# Designing an antibody against a cold-shock protein

Our target is a cold-shock protein from Bradyrhizobium: MATGTIKKWIDERGFGFVKPDDGGADVFLHISALPQGAQIEVGMRLSFEVAPDPRSGRTRARDVRLDCV

We start from this antibody Fv, its heavy (HC) and light (LC) chains each numbered sequentially: VH: EVQLQQSGPELEKPGASVKISCMASGYTLPYVYYNWVKQSNGKSLEWIGNIFTVVDVTRYNQKFKDKATLTVDKSSSTAYMQLKSLTSEDSAVYYCARIEYDPDRDEEYFYWGQGTSVTVSS VL: DIVMTQSPATLSVTPGDRVSLSCRASQSIGIAFHWYQQKSHESPRLLIKYNERVGIPSRFSGSGSGSDFTLSINSVEPEDVGVYYCQNDTILSSTFGSGTKLEIK

Predicted complex (target, then binder):
């Protein structure tokens, strides 16, 4: 379980990137990994599982939970 | 620079199926989105659906949900659209349109295939 | 469902004319709005991504926001003949206008 902050979100395309709290490389986030009806803004906090993305050589977020106040 | 090459013209009988390919060549990026578009008689463009290749998520225009199937072969950088149960109303030119996103430059690059003509004989 | 309504359907002009092509969305839309040019027997070509030109002549410009968008050509040239389409393109759906045909008298 990792935590991070939304760094970039392209609403029209339904994806973006998360800056992980541990200072690692940015993690790819796709809207299909989010709860239904989630509204995403830059700066929002997330909890997620990190998985490899074999085609990009980067990581992606899975099982995402929005950390509401 | 990416170039999209679509498969050649198709002449089919009513009730048949056709599978159109769209092969990307050149210097490609990993975050890729394909749209498929129908154009009848050089007129209005109709969106069929899309596929986001990284997560294999597809969306369909409701009109085409029971007509078209979108897939991607990531190893060959080729997108496919299959049309089933062809009728004369499916006679059209079909385009693939590819959007690539570069997260390092925050840029989108748009590419269109040359189109594939499908003719369904009556 | 968002409907993109273009007007006029046909625009017959003389080289050097200034023209405006209109596109109206049935509801307010975001920034995934584009203009395309399609010449005879060619695939569509992206001209303007939102209101920013994409490697095209400076005589072309886009403006508008929300539900009302305009493509302007400040001095039409013979090479500009073709059909112009607007598009709203999101991951959920994509919709094109019916096109405006630009022709020379």
């Amino acid at each position: 379980m990792a935590t991070g902050t939304i760094k970039k979100w392209i609403d029209e395309r339904g994806f973006g990137f998360v800056k992980p709290d541990d200072g690692g490389a940015d993690v790819f986030l796709h809207i299909s990994a989010l709860p239904q009806g989630a509204q995403i803004e830059v700066g929002m906090r997330l909890s997620f599982e990190v998985a490899p993305d074999p085609r990009s050589g980067r990581t992606r977020a899975r099982d995402v939970r929005l950390d509401c106040v | 620079e990416v170039q999209l090459q679509q498969s050649g013209p198709e002449l089919e009988k009513p009730g048949a199926s056709v599978k159109i390919s769209c092969m990307a060549s050149g210097y490609t990026l990993p975050y890729v989105y394909y749209n498929w578009v129908k154009q009848s008689n050089g007129k209005s463009l109709e969106w069929i659906g899309n596929i986001f290749t990284v997560v294999d998520v597809t969306r369909y225009n409701q009109k085409f949900k029971d007509k078209a199937t979108l897939t991607v072969d990531k190893s060959s950088s080729t997108a496919y659209m299959q049309l089933k149960s062809l009728t004369s109303e499916d006679s059209a030119v079909y385009y693939c349109a590819r959007i690539e996103y570069d997260p390092d430059r925050d840029e989108e690059y748009f590419y269109w295939g040359q189109g594939t003509s499908v003719t369904v004989s009556s | 469902d968002i409907v993109m309504t273009q007007s006029p359907a046909t625009l017959s002009v003389t080289p050097g004319d200034r023209v405006s092509l209109s596109c109206r969305a049935s509801q307010s839309i975001g920034i995934a709005f584009h203009w395309y040019q399609q010449k005879s027997h060619e695939s569509p070509r992206l001209l303007i991504k939102y209101n920013e030109r994409v490697g095209i002549p400076s005589r072309f410009s886009g403006s508008g926001s929300g539900s009302d968008f305009t493509l302007s050509i400040n001095s039409v040239e013979p090479e500009d003949v073709g059909v112009y389409y607007c598009q709203n393109d999101t991951i959920l759906s994509s919709t094109f206008g019916s096109g405006t045909k630009l022709e020379i008298k």

Every structure and change in binding here comes from prediction, not measurement.

## Trial 1: HC Tyr31Trp/LC Ile91Arg

We begin with HC Tyr31Trp/LC Ile91Arg, and the modelled interface is essentially unchanged. The mutations enlarge a ring in CDR-H1 and add positive charge to CDR-L3, but neither antibody can be placed reliably on the target. The starting sequence remains the working design.

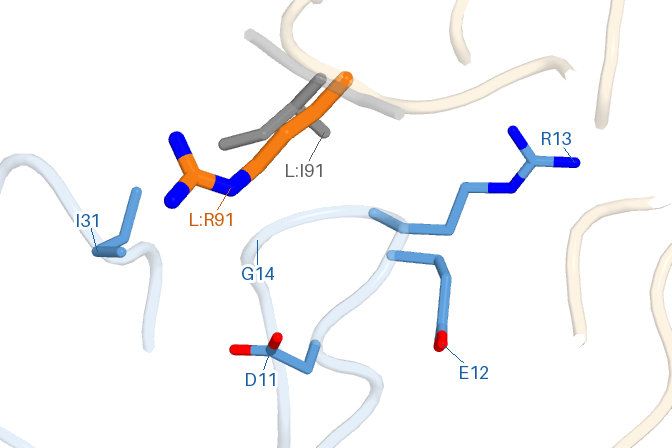
LC Ile91Arg near target Glu12, Arg13 and Ile31, with the old side chain gray, the new one orange and target residues blue. Throughout, dashed lines are the polar contacts of just the one model drawn; the description keeps to bonds found in a majority of the models.

## Trial 2: HC Val55Thr

With HC Val55Thr, the modelled interface improves. A well-defined complex appears, with this CDR-H2 residue against target His30. Threonine keeps valine's branched shape and introduces a hydroxyl, which might suit a polar neighbour, though no hydrogen bond appears to explain the gain. This becomes the working design.

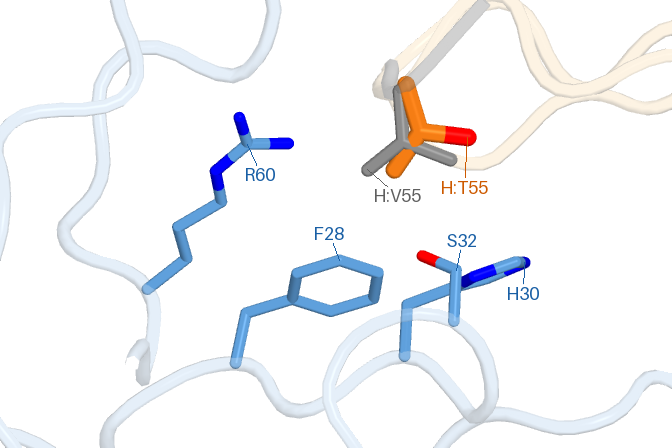
HC Val55Thr beside target Phe28 and His30.

## Trial 3: HC Ile99Leu/HC Tyr101Phe

Next comes HC Ile99Leu/HC Tyr101Phe, in CDR-H3, and the modelled interface deteriorates. In the working design, HC Ile99 rests on target Arg13, while HC Tyr101 covers target Ile10, Phe15 and Phe17. We only move a branch and remove a hydroxyl, yet the antibody's placement becomes uncertain. Either mutation could be responsible, and we keep neither.

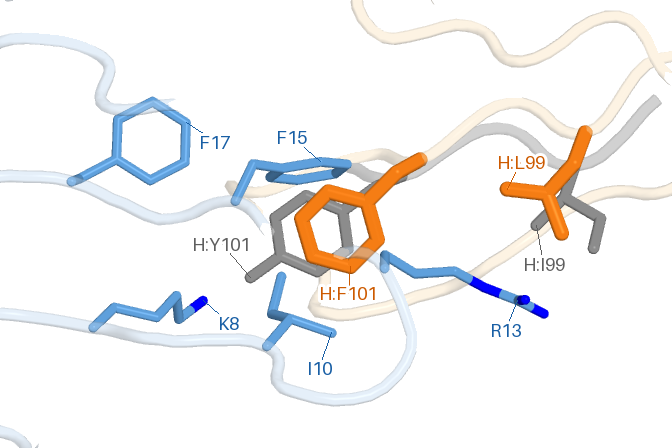
HC Ile99Leu/HC Tyr101Phe with target Ile10, Arg13, Phe15 and Phe17.

## Trial 4: HC Phe52Ile/HC Val54Glu

Under HC Phe52Ile/HC Val54Glu, the modelled interface deteriorates sharply. Both original CDR-H2 residues touch target Phe28, and HC Phe52 also meets target Phe15 and His30. The variant has no dependable pose, plausibly because it removes a ring and brings a charge to an aromatic patch. We discard it.

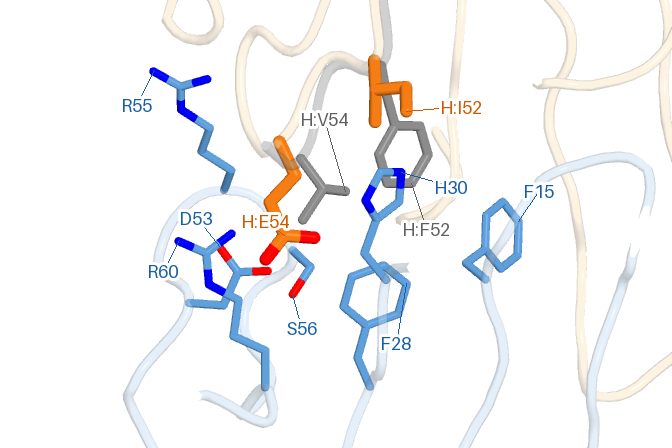
HC Phe52Ile/HC Val54Glu, laid onto the earlier pose, near target Phe15, Phe28 and His30.

## Trial 5: HC Tyr101Phe/HC Asp106Glu

Now we try HC Tyr101Phe/HC Asp106Glu, and the modelled interface deteriorates. HC Asp106, in CDR-H3, forms a salt bridge with target Lys8. Glutamate keeps the charge but reaches farther, which may spoil the geometry; the lost tyrosine hydroxyl is an equally good suspect. The variant's contacts are too uncertain to tell us, and the working design stands.

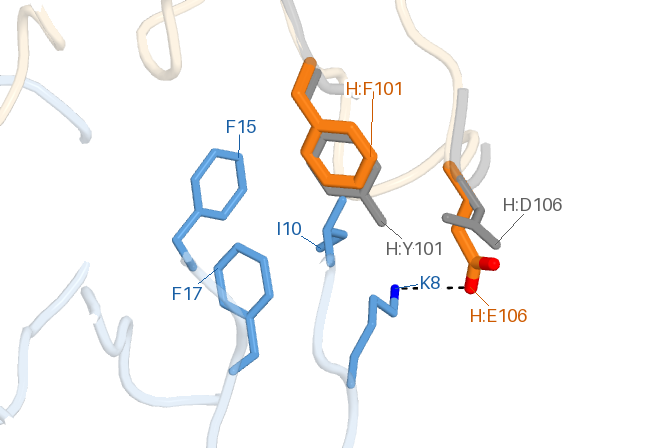
HC Tyr101Phe/HC Asp106Glu with target Lys8, Ile10, Phe15 and Phe17.

## Trial 6: HC Tyr101Phe/LC Ile31Asp

The pairing HC Tyr101Phe/LC Ile31Asp makes the modelled interface deteriorate. The new phenylalanine retains target Ile10 and Phe15 but loses Phe17. In CDR-L1, aspartate gives up isoleucine's contact with target Glu12, perhaps through charge repulsion. HC Tyr31 also stops packing against target Arg58. We drop the pair. HC Tyr101Phe now features in three setbacks, which suggests that the hydroxyl matters without isolating it.

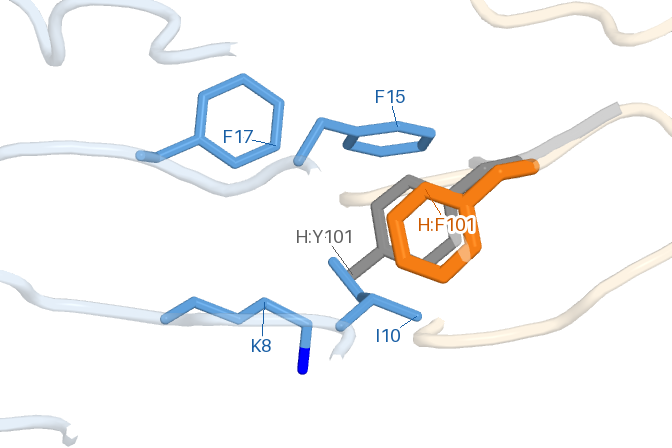
HC Tyr101Phe beside target Ile10, Phe15 and Phe17.

## Trial 7: HC Tyr31Phe/HC Val54Ala

When we make HC Tyr31Phe/HC Val54Ala, the modelled interface deteriorates. The CDR-H1 ring still meets target Phe17, Phe28, Ser56 and Arg58, and adds Phe15, but its hydrogen bond to Arg58 is gone. Alanine, like valine, touches target Phe28. The cost could lie in the missing bond or the smaller side chain, and we leave both mutations behind.

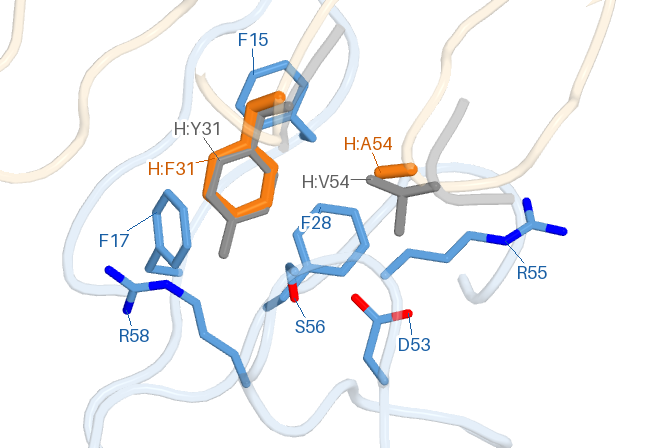
HC Tyr31Phe/HC Val54Ala among target Phe17, Phe28 and Arg58.

## Trial 8: HC Asp106Pro/LC Asp89Glu

With HC Asp106Pro/LC Asp89Glu, the modelled interface deteriorates badly. Both aspartates make salt bridges, HC Asp106 to target Lys8 and LC Asp89, in CDR-L3, to target Arg13. Proline removes a charge and constrains the backbone, while glutamate shifts the other charge outward. Disturbed charge pairing may be why no clear pose remains. Neither mutation stays.

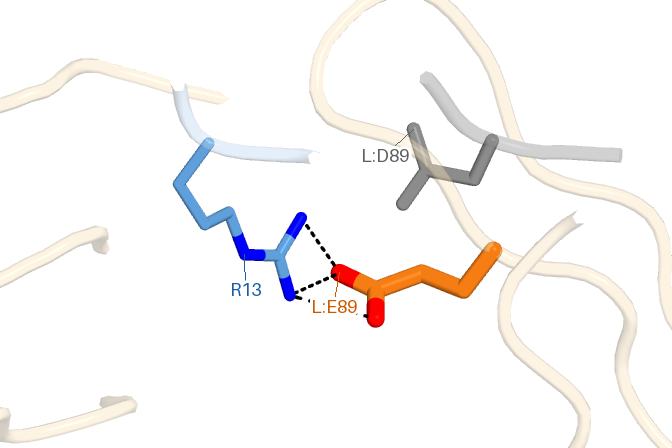
LC Asp89Glu beside target Arg13.

## Trial 9: HC Tyr33His/LC His34Leu

We turn to HC Tyr33His/LC His34Leu, and the modelled interface deteriorates steeply. HC Tyr33, in CDR-H1, lies against target Arg13 and Phe15, hydrogen bonding to the Arg13 backbone and to His30. LC His34, in CDR-L1, only grazes that arginine. A smaller, more polar ring may fill the tyrosine's space poorly, but the variant's placement is too doubtful to check. We set it aside.

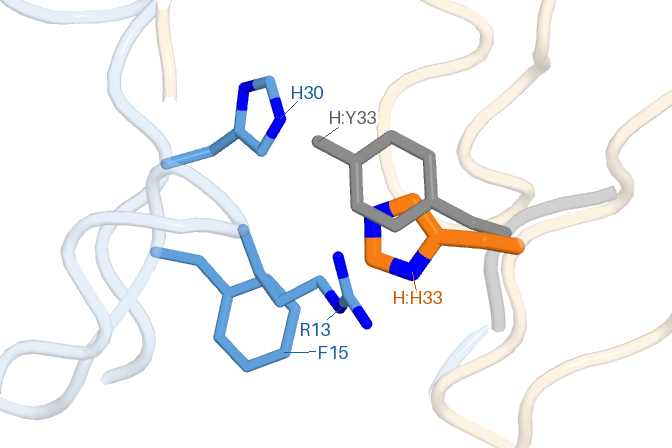
HC Tyr33His, laid onto the earlier pose, with target Arg13, Phe15 and His30.

## Trial 10: HC Tyr31Phe/LC Ile31Val

After HC Tyr31Phe/LC Ile31Val, the modelled interface holds about level. Phenylalanine again keeps the ring's packing, adds target Phe15 and loses the hydrogen bond to target Arg58. The shorter valine now only brushes target Glu12. So that hydrogen bond seems dispensable here, though the working design stays as it is.

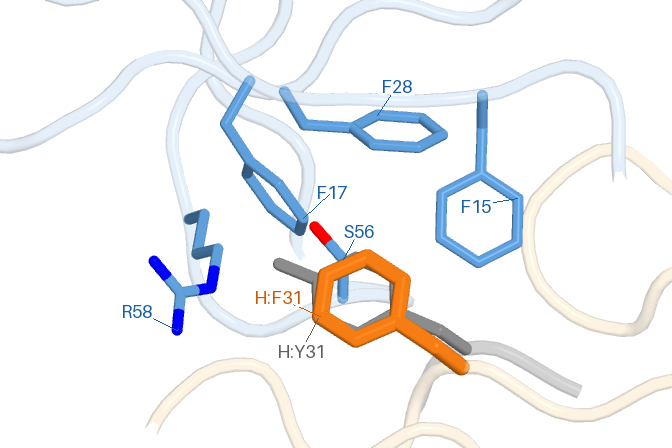
HC Tyr31Phe among target Phe15, Phe17, Phe28 and Arg58.

## Trial 11: HC Phe110Glu/LC Tyr50Trp

Introduce HC Phe110Glu/LC Tyr50Trp, and the modelled interface deteriorates. The original residues, in CDR-H3 and CDR-L2, scarcely reach target Arg13, so direct contacts do little to explain why the pose becomes unreliable. Perhaps these rings support the surrounding loops. We keep the originals.

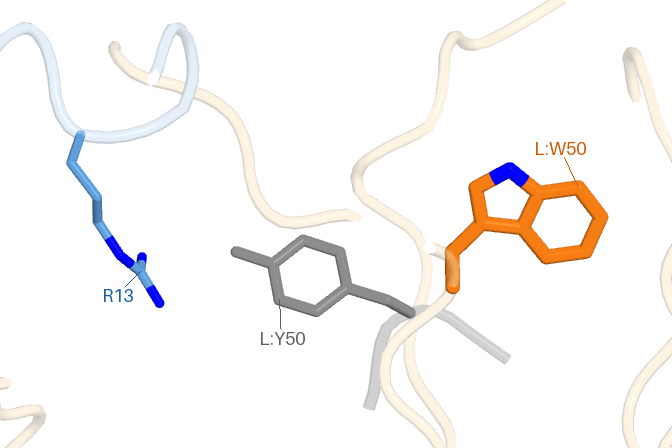
LC Tyr50Trp near target Arg13.

## Trial 12: HC Tyr33Phe/HC Val54Ala

Next is HC Tyr33Phe/HC Val54Ala, and the modelled interface improves. HC Phe33 stays against target Arg13 and Phe15 without the tyrosine's hydrogen bonds. HC Ala54 still touches target Phe28, which HC Thr55 now reaches too, while HC Tyr31 loses its packing against target Arg58.

The same alanine accompanies a setback in trial 7, so its partner mutation seems to matter. Possibly the two trimmed side chains let the loops settle better on the aromatic patch. Both enter the working design.

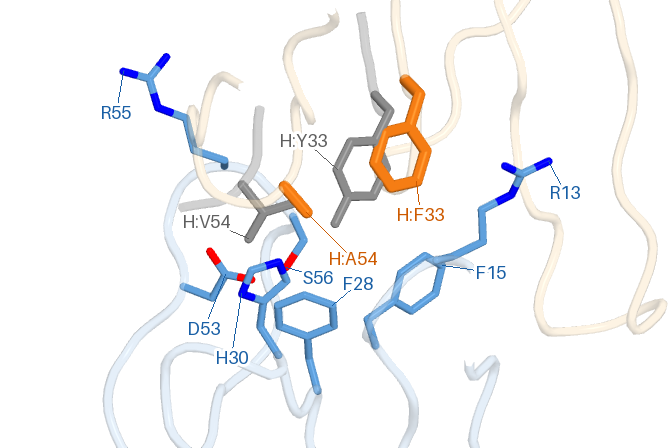
HC Tyr33Phe/HC Val54Ala with target Arg13, Phe15, Phe28 and His30.

## Trial 13: HC Thr55Val/LC Ile91Phe

With HC Thr55Val/LC Ile91Phe, the modelled interface improves. The restored valine touches target Phe28 and His30 just as threonine does, so the hydroxyl appears unnecessary in this setting. In CDR-L3, phenylalanine preserves the backbone hydrogen bond to target Glu12 and the contacts with target Arg13, Gly14 and Ile31, and now also leans on Glu12. That broader coverage may help, though the mutations are not separated. We carry both forward.

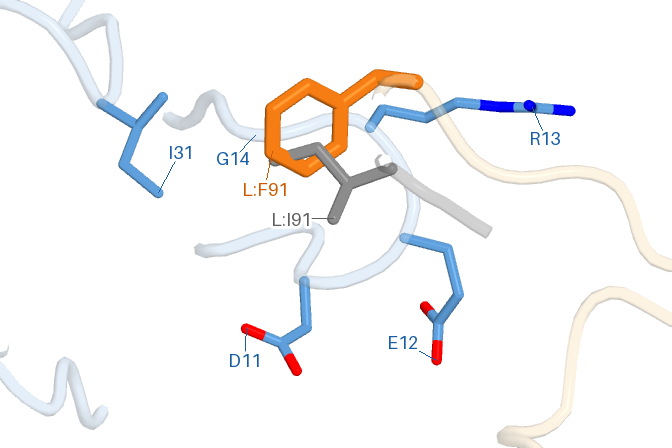
LC Ile91Phe beside target Glu12, Arg13, Gly14 and Ile31.

## Trial 14: LC Phe91Leu

On its own, LC Phe91Leu leaves the modelled interface much the same. Leucine keeps the backbone hydrogen bond and the packing along target Glu12, Arg13 and Gly14. It loses target Ile31, while HC Val57 gains contact with target His30. Aromaticity therefore looks optional here, but the working design retains phenylalanine.

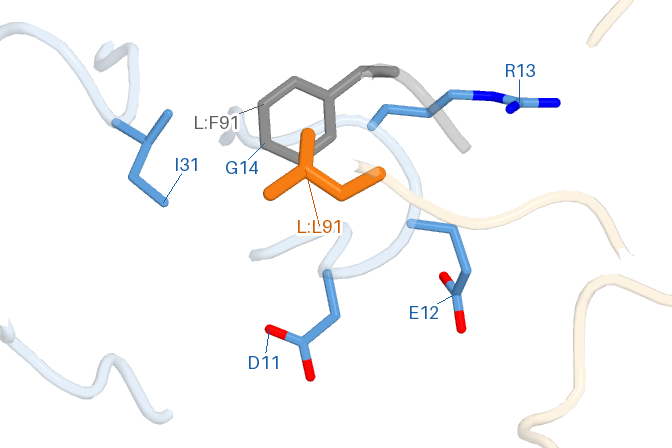
LC Phe91Leu near target Glu12, Arg13, Gly14 and Ile31.

## Trial 15: HC Phe33Gln/HC Glu108Pro

We make HC Phe33Gln/HC Glu108Pro, and the modelled interface deteriorates severely. A flexible polar side chain replaces the ring against target Arg13 and Phe15, and proline removes the CDR-H3 carboxylate that pairs with Arg13. Stripping both packing and charge from around that arginine may explain why no convincing complex emerges. The pair is dropped.

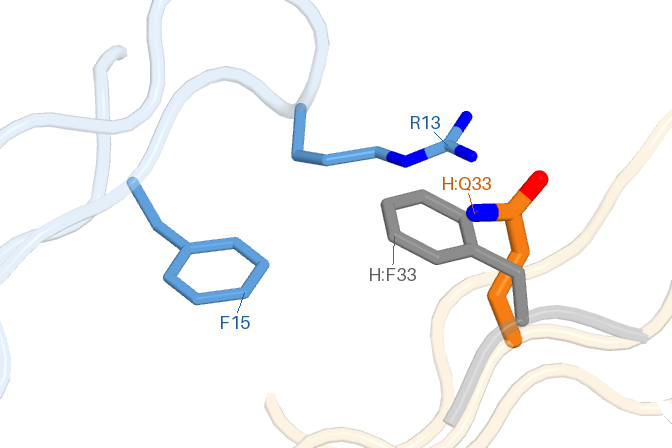
HC Phe33Gln, laid onto the earlier pose, with target Arg13 and Phe15.

## Trial 16: HC Pro30Phe/HC Val57Thr

Following HC Pro30Phe/HC Val57Thr, the modelled interface improves. Where the CDR-H1 proline only skims target Arg58, phenylalanine lies against target Arg55 and Ser56, and HC Pro103 now meets Arg58. In CDR-H2, threonine, like valine, hardly touches target His30. The ring's added reach is the more visible explanation, although threonine may contribute. Both join the working design.

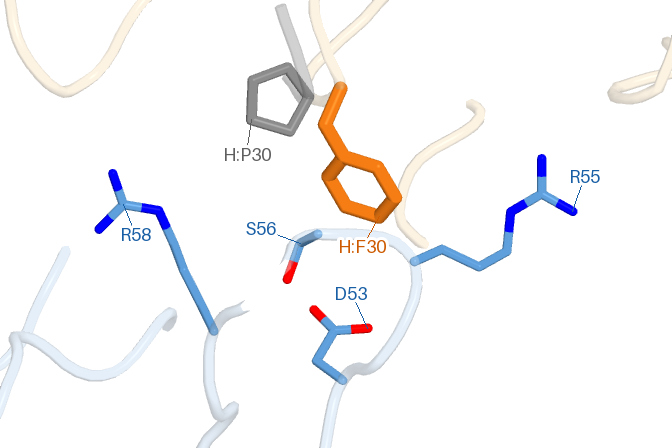
HC Pro30Phe beside target Arg55, Ser56 and Arg58.

## Trial 17: HC Phe33Tyr/LC Phe91Ile

Now HC Phe33Tyr/LC Phe91Ile restores two starting residues, and the modelled interface deteriorates. Tyrosine regains its hydrogen bond to the target Arg13 backbone, while isoleucine keeps the backbone bond to target Glu12 but loses the packing there. An added hydrogen bond need not be a net gain, since a buried hydroxyl must shed its water. We cannot divide the blame, and keep both phenylalanines.

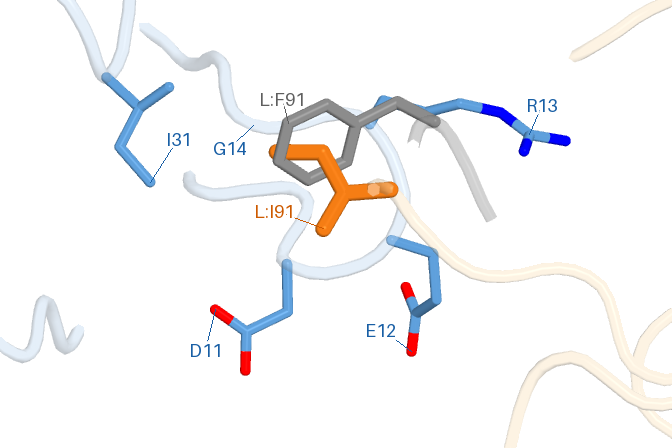
LC Phe91Ile with target Glu12, Arg13, Gly14 and Ile31.

## Trial 18: HC Tyr31Ala/HC Glu108Lys

With HC Tyr31Ala/HC Glu108Lys, the modelled interface deteriorates greatly. Alanine removes the ring that meets target Phe17, Phe28 and Arg58, and lysine puts a positive charge where glutamate pairs with target Arg13. Lost packing, repulsion or both could account for the variant's uncertain placement. We take neither mutation.

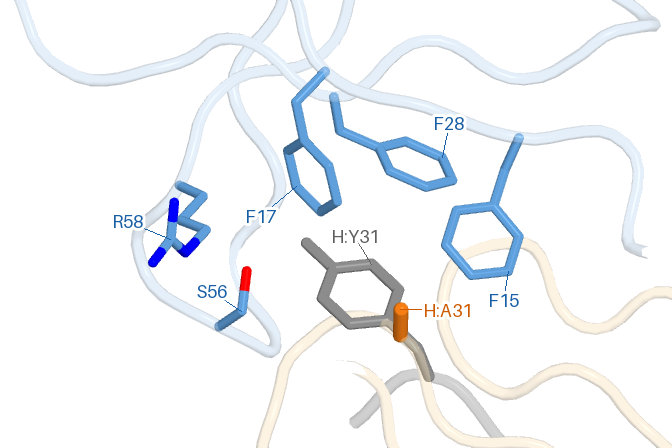
HC Tyr31Ala among target Phe17, Phe28 and Arg58.

## HC Pro30Phe/HC Tyr33Phe/HC Val54Ala/HC Val57Thr/LC Ile91Phe

The best design overall is the one from trial 16, with a modelled interface greatly improved over the start and a confidently predicted pose: VH: EVQLQQSGPELEKPGASVKISCMASGYTLFYVFYNWVKQSNGKSLEWIGNIFTAVDTTRYNQKFKDKATLTVDKSSSTAYMQLKSLTSEDSAVYYCARIEYDPDRDEEYFYWGQGTSVTVSS VL: DIVMTQSPATLSVTPGDRVSLSCRASQSIGIAFHWYQQKSHESPRLLIKYNERVGIPSRFSGSGSGSDFTLSINSVEPEDVGVYYCQNDTFLSSTFGSGTKLEIK

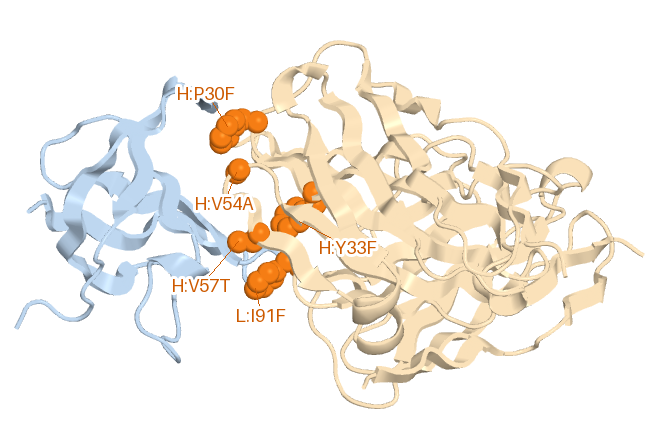
The whole final complex, target pale blue and binder pale orange, with side chains that differ from the start as orange spheres.

So what does this target want? The predictions favor hydrophobic, largely aromatic cover for target Phe15, Phe17 and Phe28, supplied by HC Tyr31, Phe33, Phe52 and Tyr101, with HC Val55 and Pro103 alongside. They lean toward phenylalanine at HC 33 and tyrosine at HC 101, while either seems acceptable at HC 31, all on the evidence of paired mutations.

They also favor acidic partners for the target's basic residues: HC Asp106 for Lys8, HC Asp104 for Arg58, and HC Glu108 with LC Asp89 for Arg13, which HC Ile99 also flanks. At the edges, the preferred design has a ring at HC 30 against target Arg55 and Ser56, and LC Ile31 and Ala32 beside target Glu12. At LC 91, phenylalanine and leucine serve about equally.

The predictions argue against removing the central rings, placing acids beside target Phe28 or Glu12, and replacing the salt-bridging residues with proline or lysine. Even lengthening those aspartates to glutamate appears only in designs whose modelled interface deteriorates.